How does an antibody grip a loop crowded with charges? On the toxin CcdB from Providencia, the site in question mixes three arginines with an aspartate, flanked by lysines and small hydrophobic patches. Charged groups are comfortable in water, so a binder that covers them has to offer something in return.

The target sequence is: MQYHLYLNRGDRIRYPYLLDIQSDIIDMLNTRLVIPLYDSKLVQKPLPERLNPIIYIDTHAFILMTHQMASVPLSVLGKKVIHIKNEREKIKQAIDLLIDGF

The starting antibody Fv is: VH: QVQLQQSGPRLVRPSQTLSLTCAISGDSITNEDSDWSWIRQSPSRGLEWLGRTNFSLGPTNDYAVSVKSRITVNPDTSRNQFTLQLNSVTPEDTALYYCARLGPEDDGGGKMLDYWGQGTLVTVSS VL: QSALTQPASVSGSPGQSITISCTGTSSDVNLGVDLSWYQQHPDKAPKVLLYEVSKRLSGVSSRFSGSKSGNTASLTISGLQAEDQADYHCSSLRTRLGVVFGGGTKLTVL

This is the structural model for those sequences.
């Protein structure tokens, strides 16, 4: 489901969560378009704030790795964790920057 | 049924390279849901994760901080196996070495080390 | 020291219940969905008993149960039997730091 966070069944060690960004109207495919989240505590060099915004899950800070957006099989999406409501605009702006430059 | 078969020498001299191989049957090293790890066990440190290879979003490797400067894990997709290389060994690297799969959760939740190799006792001594 | 702390040894008599604790010692160790417990008999590789805190792997006796409270997970073995004598390990994931193990607990059945 769009703007829902899932446990990553794949590389859980590097990217614990996947954010589904695909429209819910497009629900007939065997894939979803996702952006992985990366633990901000592990960042060694600053990333561009607009492209890679910080997303809070409870009190923990994660970086939206927008440039690592990928289509994944439904089997890679684990348990649904949370619906991201309050940071939707931040996420949209990062996607727009990646795709359209604005 | 997944099986992990280990091979490699049992005795290594100090300053040399420890090299072990783990052959996978019943699964593919490129399985998107799986993580392939090396783990060792000694009386002084217990179980210690060393590193892994993963193919979920292309090949990636990660290593434990304690050995990061000396370790390489090399996947070989054509032989469906992966190797451990640990450089510049000392007697403190004497341990029972395992390969293991961090496997897919049944219901998309928790990860676990569900298949282990038989273990290889490696002694580092002059 | 290990990021997960277990008692070094625990003992019990046949038929009793015993509990082995696993306490996180760092704020970045999550005793959540990736918490698992392993049993290891002498000269054998570890085998998974529980995953996701309390889920039993197929074929594992219901005498083994898991729980979590705050920053401590617990493995409970009820109706203790001689074959339960083994080493027990807890484990979790640390993001980008890999798999973390507790120090292990030797269970002796008296």
């Amino acid at each position: 489901m769009q703007y829902h966070l899932y446990l990553n069944r794949g590389d859980r060690i590097r990217y614990p969560y996947l954010l589904d960004i695909q429209s819910d109207i497009i629900d007939m495919l065997n894939t979803r378009l996702v952006i992985p989240l990366y633990d901000s505590k592990l960042v060694q060099k600053p990333l561009p704030e607009r492209l890679n915004p910080i997303i809070y899950i409870d009190t923990h800070a994660f970086i939206l790795m927008t440039h690592q957006m990928a289509s994944v099989p439904l089997s890679v999406l684990g348990k649904k964790v949370i619906h991201i409501k309050n940071e939707r605009e931040k996420i949209k702006q990062a996607i727009d920057l990646l795709i359209d430059g604005f | 049924q997944v099986q992990l078969q280990q091979s490699g020498p049992r005795l290594v001299r100090p300053s040399q390279t420890l090299s072990l191989t783990c052959a996978i049957s019943g699964d593919s090293i490129t399985n998107e849901d799986s993580d392939w790890s090396w783990i060792r066990q000694s009386p002084s440190r217990g179980l210690e994760w060393l590193g892994r290879t993963n193919f979920s979003l292309g090949p990636t490797n990660d290593y434990a901080v304690s050995v990061k400067s000396r370790i390489t894990v090399n996947p070989d997709t054509s032989r469906n196996q992966f190797t451990l290389q640990l450089n510049s060994v000392t007697p403190e690297d004497t341990a029972l070495y395992y390969c293991a799969r961090l496997g897919p959760e049944d219901d998309g939740g928790g990860k676990m080390l569900d298949y282990w190799g038989q273990g290889t006792l490696v002694t580092v001594s002059s | 020291q290990s990021a997960l702390t277990q008692p070094a040894s625990v003992s019990g008599s046949p038929g009793q219940s015993i509990t082995i604790s696993c306490t996180g010692t760092s704020s970045d160790v999550n005793l959540g969905v990736d918490l698992s417990w392993y049993q290891q008999h002498p000269d054998k590789a570890p085998k998974v008993l529980l995953y996701e805190v309390s889920k039993r792997l197929s074929g594992v006796s219901s005498r083994f149960s898991g729980s979590k409270s705050g920053n401590t997970a617990s493995l409970t073995i009820s109706g203790l039997q001689a074959e339960d004598q083994a080493d027990y390990h807890c484990s979790s994931l640390r993001t980008r730091l890999g798999v973390v193990f507790g120090g292990g607990t030797k269970l002796t059945v008296l």

All structures and outcomes here come from computation, with no affinity measured. Residues are numbered sequentially along each chain, and each round is compared with the parent sequence, the best design up to that point.

What does heavy-chain S56N do to a CDR-H2 serine that rests against target G10 and D11? Predicted binding is sharply reduced, and the model finds no reliable placement for the antibody. Asparagine may fit this stretch of the target loop poorly, though there are no contacts to confirm that.

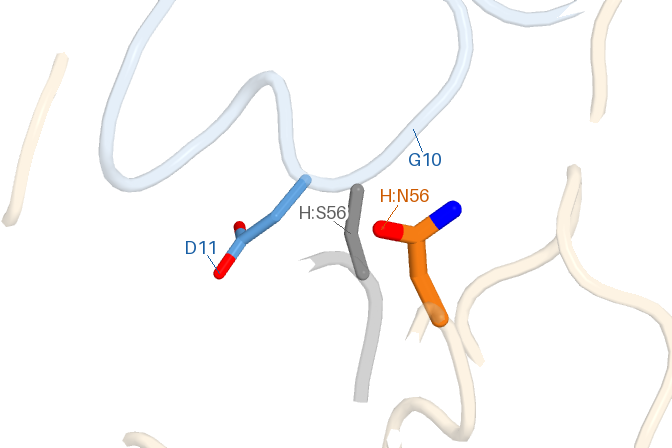
Heavy-chain S56N beside target G10 and D11, with the old side chain gray, the new one orange and target residues blue. Only one of the repeated predictions is pictured each time, with dashes for its possible hydrogen bonds; only those that persist from model to model count as bonds in the text.

Can light-chain R96I stand in for the CDR-L3 arginine lying against target L42? The mutation is expected to reduce affinity greatly, and the bound arrangement becomes uncertain. Isoleucine seems a natural partner for leucine, but its short, branched side chain may lack the reach of arginine.

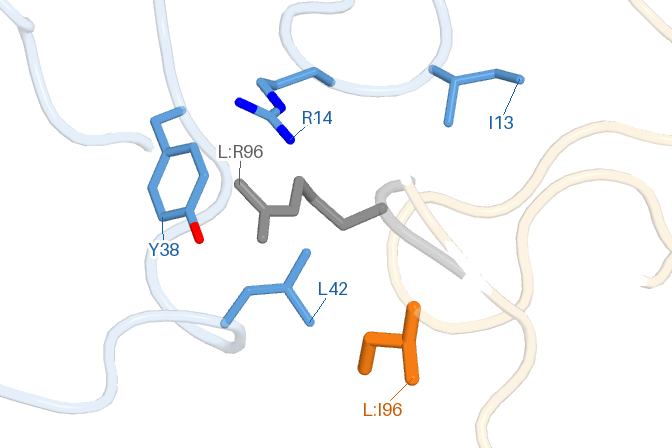
Light-chain R96I laid onto the parent's pose, with target I13, R14, Y38 and L42.

What about heavy-chain G109D, at a CDR-H3 glycine whose backbone hydrogen-bonds to target R12? Predicted binding is improved, and the mutation joins the parent sequence. The aspartate keeps that bond, forms a salt bridge with target R9, hydrogen-bonds to the backbone of target K79 and nestles against target L7 and G78. Elsewhere, heavy-chain E32 meets target P73 and heavy-chain L57 meets target Y15 and P36, while light-chain E52 loses its salt bridge to target K79. A carboxylate well placed among basic residues probably drives the gain.

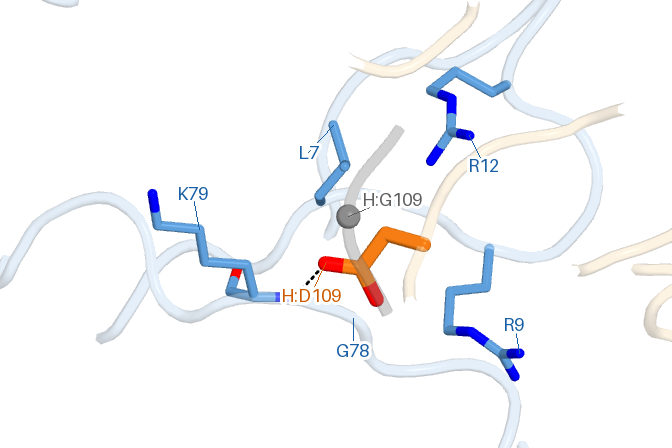
Heavy-chain G109D with target L7, R9, R12, G78 and K79.

How does light-chain G98Y fare, where a CDR-L3 glycine only grazes target I13? Predicted binding is much reduced, with no dependable model of the complex. There may be no room for a ring, or the loop may need glycine's flexibility.

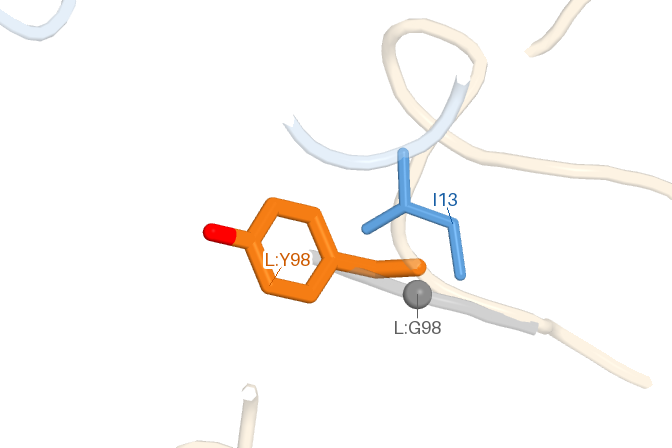
Light-chain G98Y superimposed on the parent's pose, near target I13.

What follows from heavy-chain G108P, at a glycine whose backbone now hydrogen-bonds to target R9? This is expected to reduce affinity severely, and the docking is unresolved. Proline restricts backbone angles and lacks an amide hydrogen, either of which could upset CDR-H3.

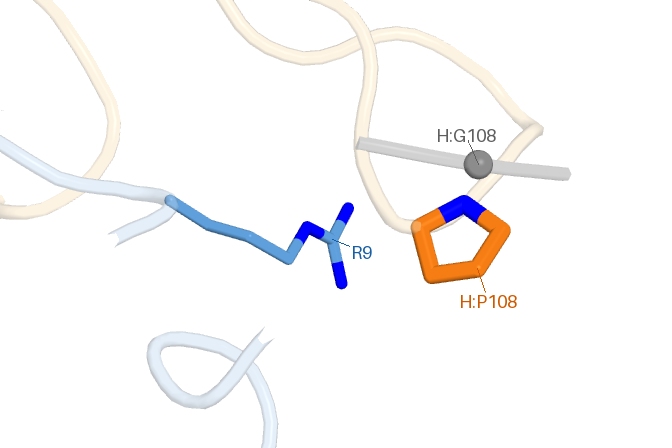
Heavy-chain G108P next to target R9.

What happens with heavy-chain R52G+S56W+G108S? In the parent sequence, the arginine pairs with target D11 and touches target I13, the serine meets target G10, and the glycine bonds to target R9. Predicted binding is greatly reduced, and no trustworthy structure emerges. A deleted salt bridge and a bulky tryptophan are both plausible causes, but this round cannot separate the mutations.

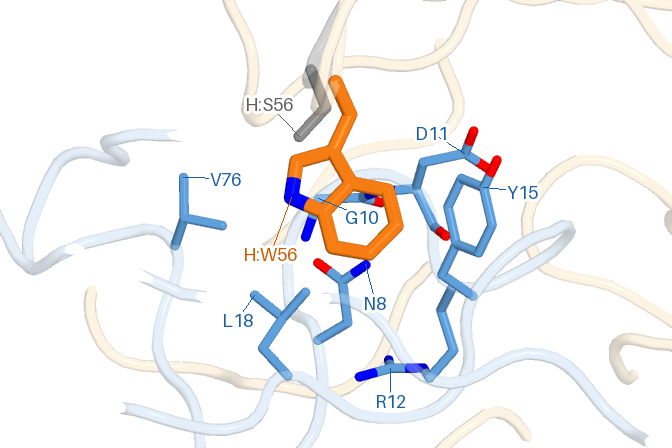
Heavy-chain S56W laid onto the parent's pose, with target residues including G10, D11 and Y15.

Does heavy-chain D109T matter, given the aspartate's links to target R9, R12 and K79? It is expected to reduce affinity steeply, leaving the binding mode unclear. Threonine cannot form the salt bridge, and since the uncharged glycine did dock here, branching near the backbone may be a further problem.

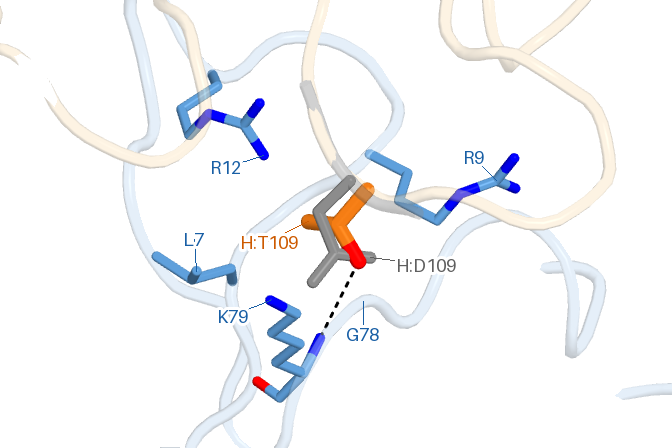
Heavy-chain D109T among target L7, R9, R12, G78 and K79.

How does CDR-H3 respond to heavy-chain E105D+G110K+K111T? The glutamate's backbone bonds to target R9, and the glycine skims target R12. The lysine lies along that same R12 and hydrogen-bonds to the backbone of target R9 and G10. Predicted binding is strongly reduced, without a credible complex to inspect. Losing the lysine's bonds may contribute, as may placing a positive charge at a new spot near target arginines.

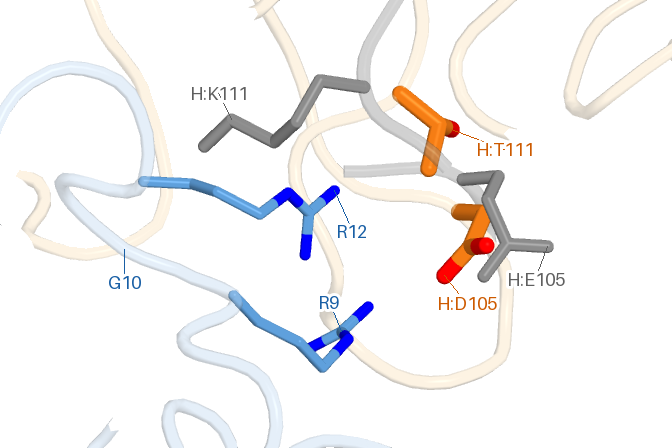
Heavy-chain K111T and E105D overlaid on the parent's pose, with target R9, G10 and R12.

What if heavy-chain K111D alone reverses the charge of that lysine beside target R9, G10 and R12? Predicted binding is again far weaker, and the model cannot settle on an orientation. An acid looks attractive near arginines, but aspartate cannot donate the hydrogen bonds that lysine offers to backbone carbonyls.

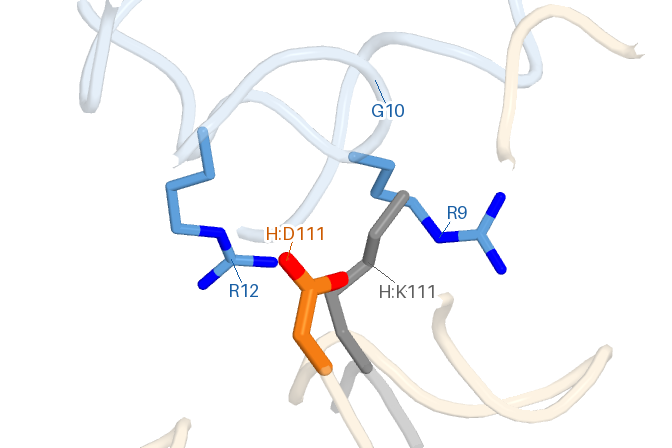
Heavy-chain K111D with target R9, G10 and R12.

How does a neutral replacement for the same lysine, heavy-chain K111N, compare? Predicted binding is reduced relative to the parent sequence, though less drastically. Asparagine only brushes target R12, the bonds to the target backbone disappear, and heavy-chain E105 loses its bond to target R9. The position seems to need reach as well as a hydrogen-bond donor.

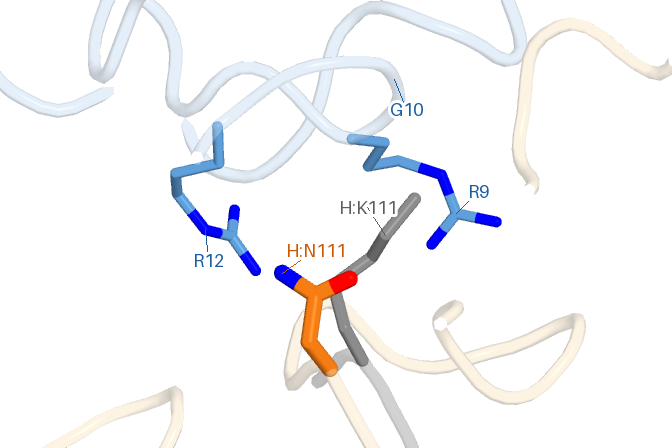
Heavy-chain K111N with target R9, G10 and R12.

What comes of heavy-chain R52E+D109E+G110S, which alters the salt-bridge partners of target D11 and R9 and the glycine near target R12? The combination is expected to reduce affinity greatly, and its contacts cannot be assigned reliably. The first mutation would face an acid with an acid, and the second may overshoot a snug fit, but neither is tested alone.

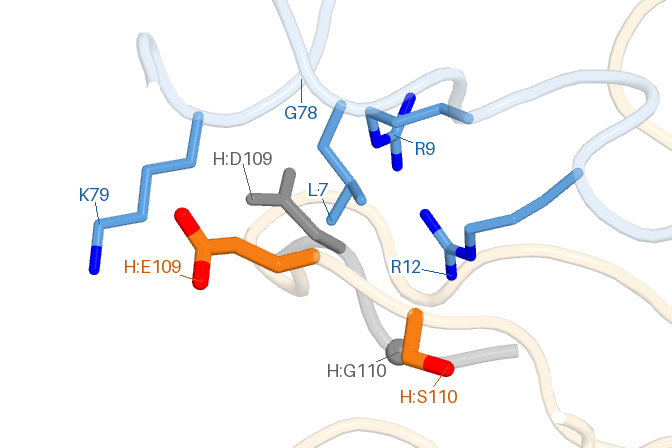
Heavy-chain D109E and G110S laid onto the parent's pose, with target L7, R9, R12, G78 and K79.

Does light-chain R94S make a difference, when this CDR-L3 arginine has no consistent contact with the target? It is expected to enhance affinity and is carried forward. The serine only grazes target I13, while heavy-chain K111 gains packing against target R9 and heavy-chain E105 loses its bond there. These contacts do not explain the gain, although removing positive charge near a basic surface might.

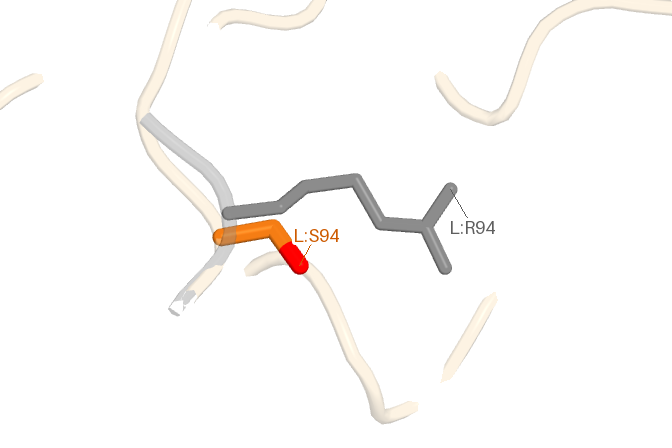
Light-chain R94S, with no target residue close enough to be drawn.

What is the effect of heavy-chain D33L+T60V+D106N? The CDR-H1 aspartate sits loosely by target R9, G10, S75 and V76, the threonine bonds to target D11 and touches target R14, and the CDR-H3 aspartate just reaches target R9. Predicted binding is improved, and all three enter the parent sequence. Leucine settles against target R9, S75 and V76. Valine keeps the contact with target R14 but gives up the hydrogen bond, and the backbones of heavy-chain N106 and E105 bond to target R9. Closer packing and a better seated CDR-H3 may both help, so no single mutation can take the credit.

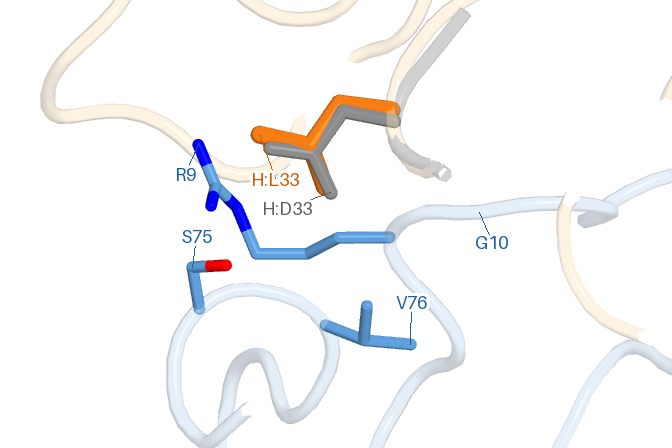
Heavy-chain D33L with target R9, G10, S75 and V76.

How about light-chain T95I, where threonine touches target P16 and hydrogen-bonds to target D39? Predicted binding is reduced. Isoleucine contacts target D39 and L42 but has no hydroxyl to offer, which probably leaves the carboxylate partly covered without its polar partner.

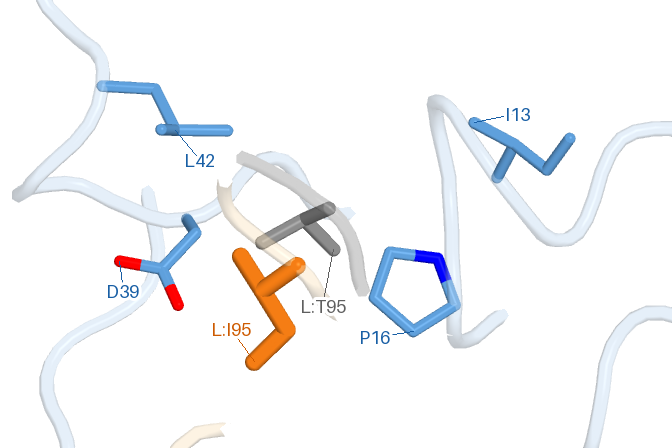
Light-chain T95I with target I13, P16, D39 and L42.

Where does heavy-chain L33F+S56R with light-chain S94G lead? The leucine covers target R9, S75 and V76, the heavy-chain serine meets target G10, and the light-chain serine skims target I13. Predicted binding is heavily reduced. Phenylalanine keeps leucine's partners, arginine touches target G10 and D11, and glycine makes no lasting contact. However, heavy-chain L57 leaves target Y15, and heavy-chain P104 and E105 lose their hold on target R9, suggesting that added bulk displaces neighboring residues.

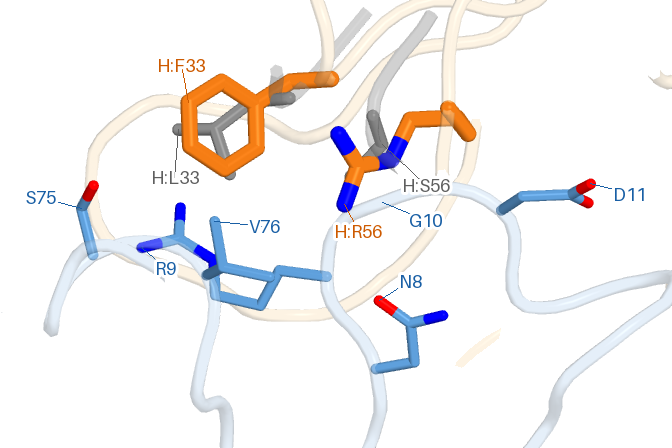
Heavy-chain L33F and S56R with target N8, R9, G10, D11, S75 and V76.

What does heavy-chain E32S change, at a CDR-H1 glutamate leaning on target P73? Predicted binding is essentially unchanged, so the parent sequence stays. Serine makes only glancing contact with target G10, P73 and V76, implying that the glutamate's packing contributes little.

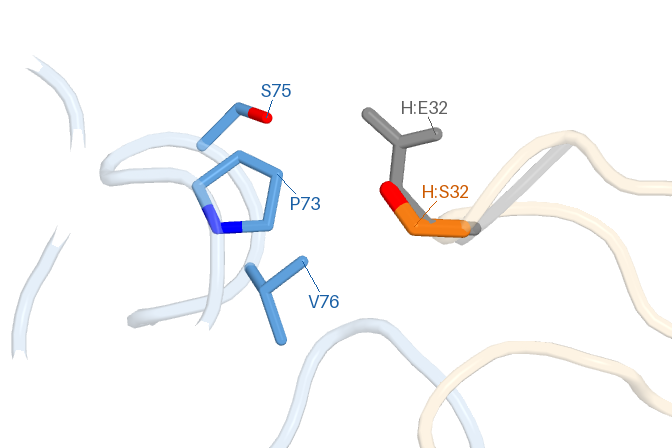
Heavy-chain E32S near target P73, S75 and V76.

What results from heavy-chain L33W+P104A with light-chain S27F? The leucine lies against target R9, S75 and V76, the proline also meets that R9, and the serine brushes target K41. The set is expected to reduce affinity sharply. Phenylalanine gains contact with target K41, but tryptophan holds only target S75 and V76, alanine scarcely reaches target R9, and heavy-chain N106 loses its bond to it. A looser grip on that arginine is the likely shared cause.

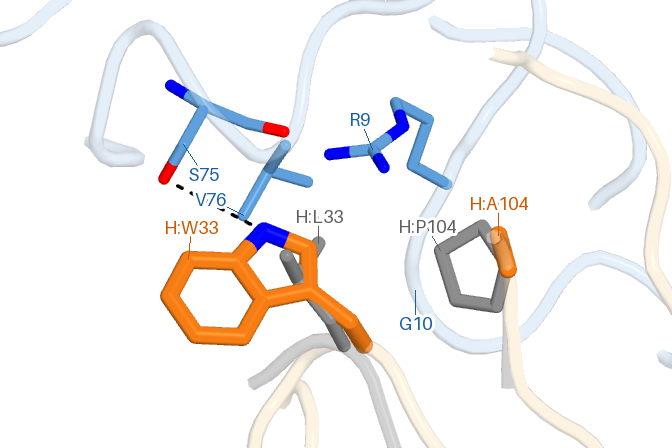
Heavy-chain L33W and P104A with target R9, G10, S75 and V76.

The best design overall carries heavy-chain D33L+T60V+D106N+G109D and light-chain R94S, and its predicted binding is greatly improved over the start.

Its sequence is: VH: QVQLQQSGPRLVRPSQTLSLTCAISGDSITNELSDWSWIRQSPSRGLEWLGRTNFSLGPVNDYAVSVKSRITVNPDTSRNQFTLQLNSVTPEDTALYYCARLGPENDGDGKMLDYWGQGTLVTVSS VL: QSALTQPASVSGSPGQSITISCTGTSSDVNLGVDLSWYQQHPDKAPKVLLYEVSKRLSGVSSRFSGSKSGNTASLTISGLQAEDQADYHCSSLSTRLGVVFGGGTKLTVL

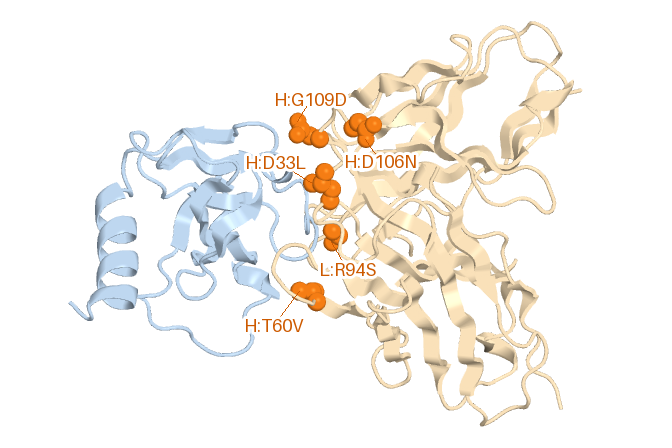
The final complex, with the target pale blue, the binder pale orange and side chains that differ from the start as orange spheres.

The predictions favor a binder that surrounds target R9 and R12 with precisely placed partners. In CDR-H3, that means an aspartate at heavy-chain 109, a flexible glycine at 108, and a long hydrogen-bond donor, lysine, at 111. Light-chain D34 pairs with target R12, while heavy-chain R52 and D62 pair with target D11 and R14, though no single mutation tests these bridges.

Around that core, the models favor a moderate hydrophobe such as leucine at heavy-chain 33, a small serine at heavy-chain 56, and, in the light chain, serine at 94, a hydroxyl at 95 and a long arginine at 96. They argue against bulk at heavy-chain 56 or light-chain 98, against proline at heavy-chain 108, and against adding acids simply because the site is basic.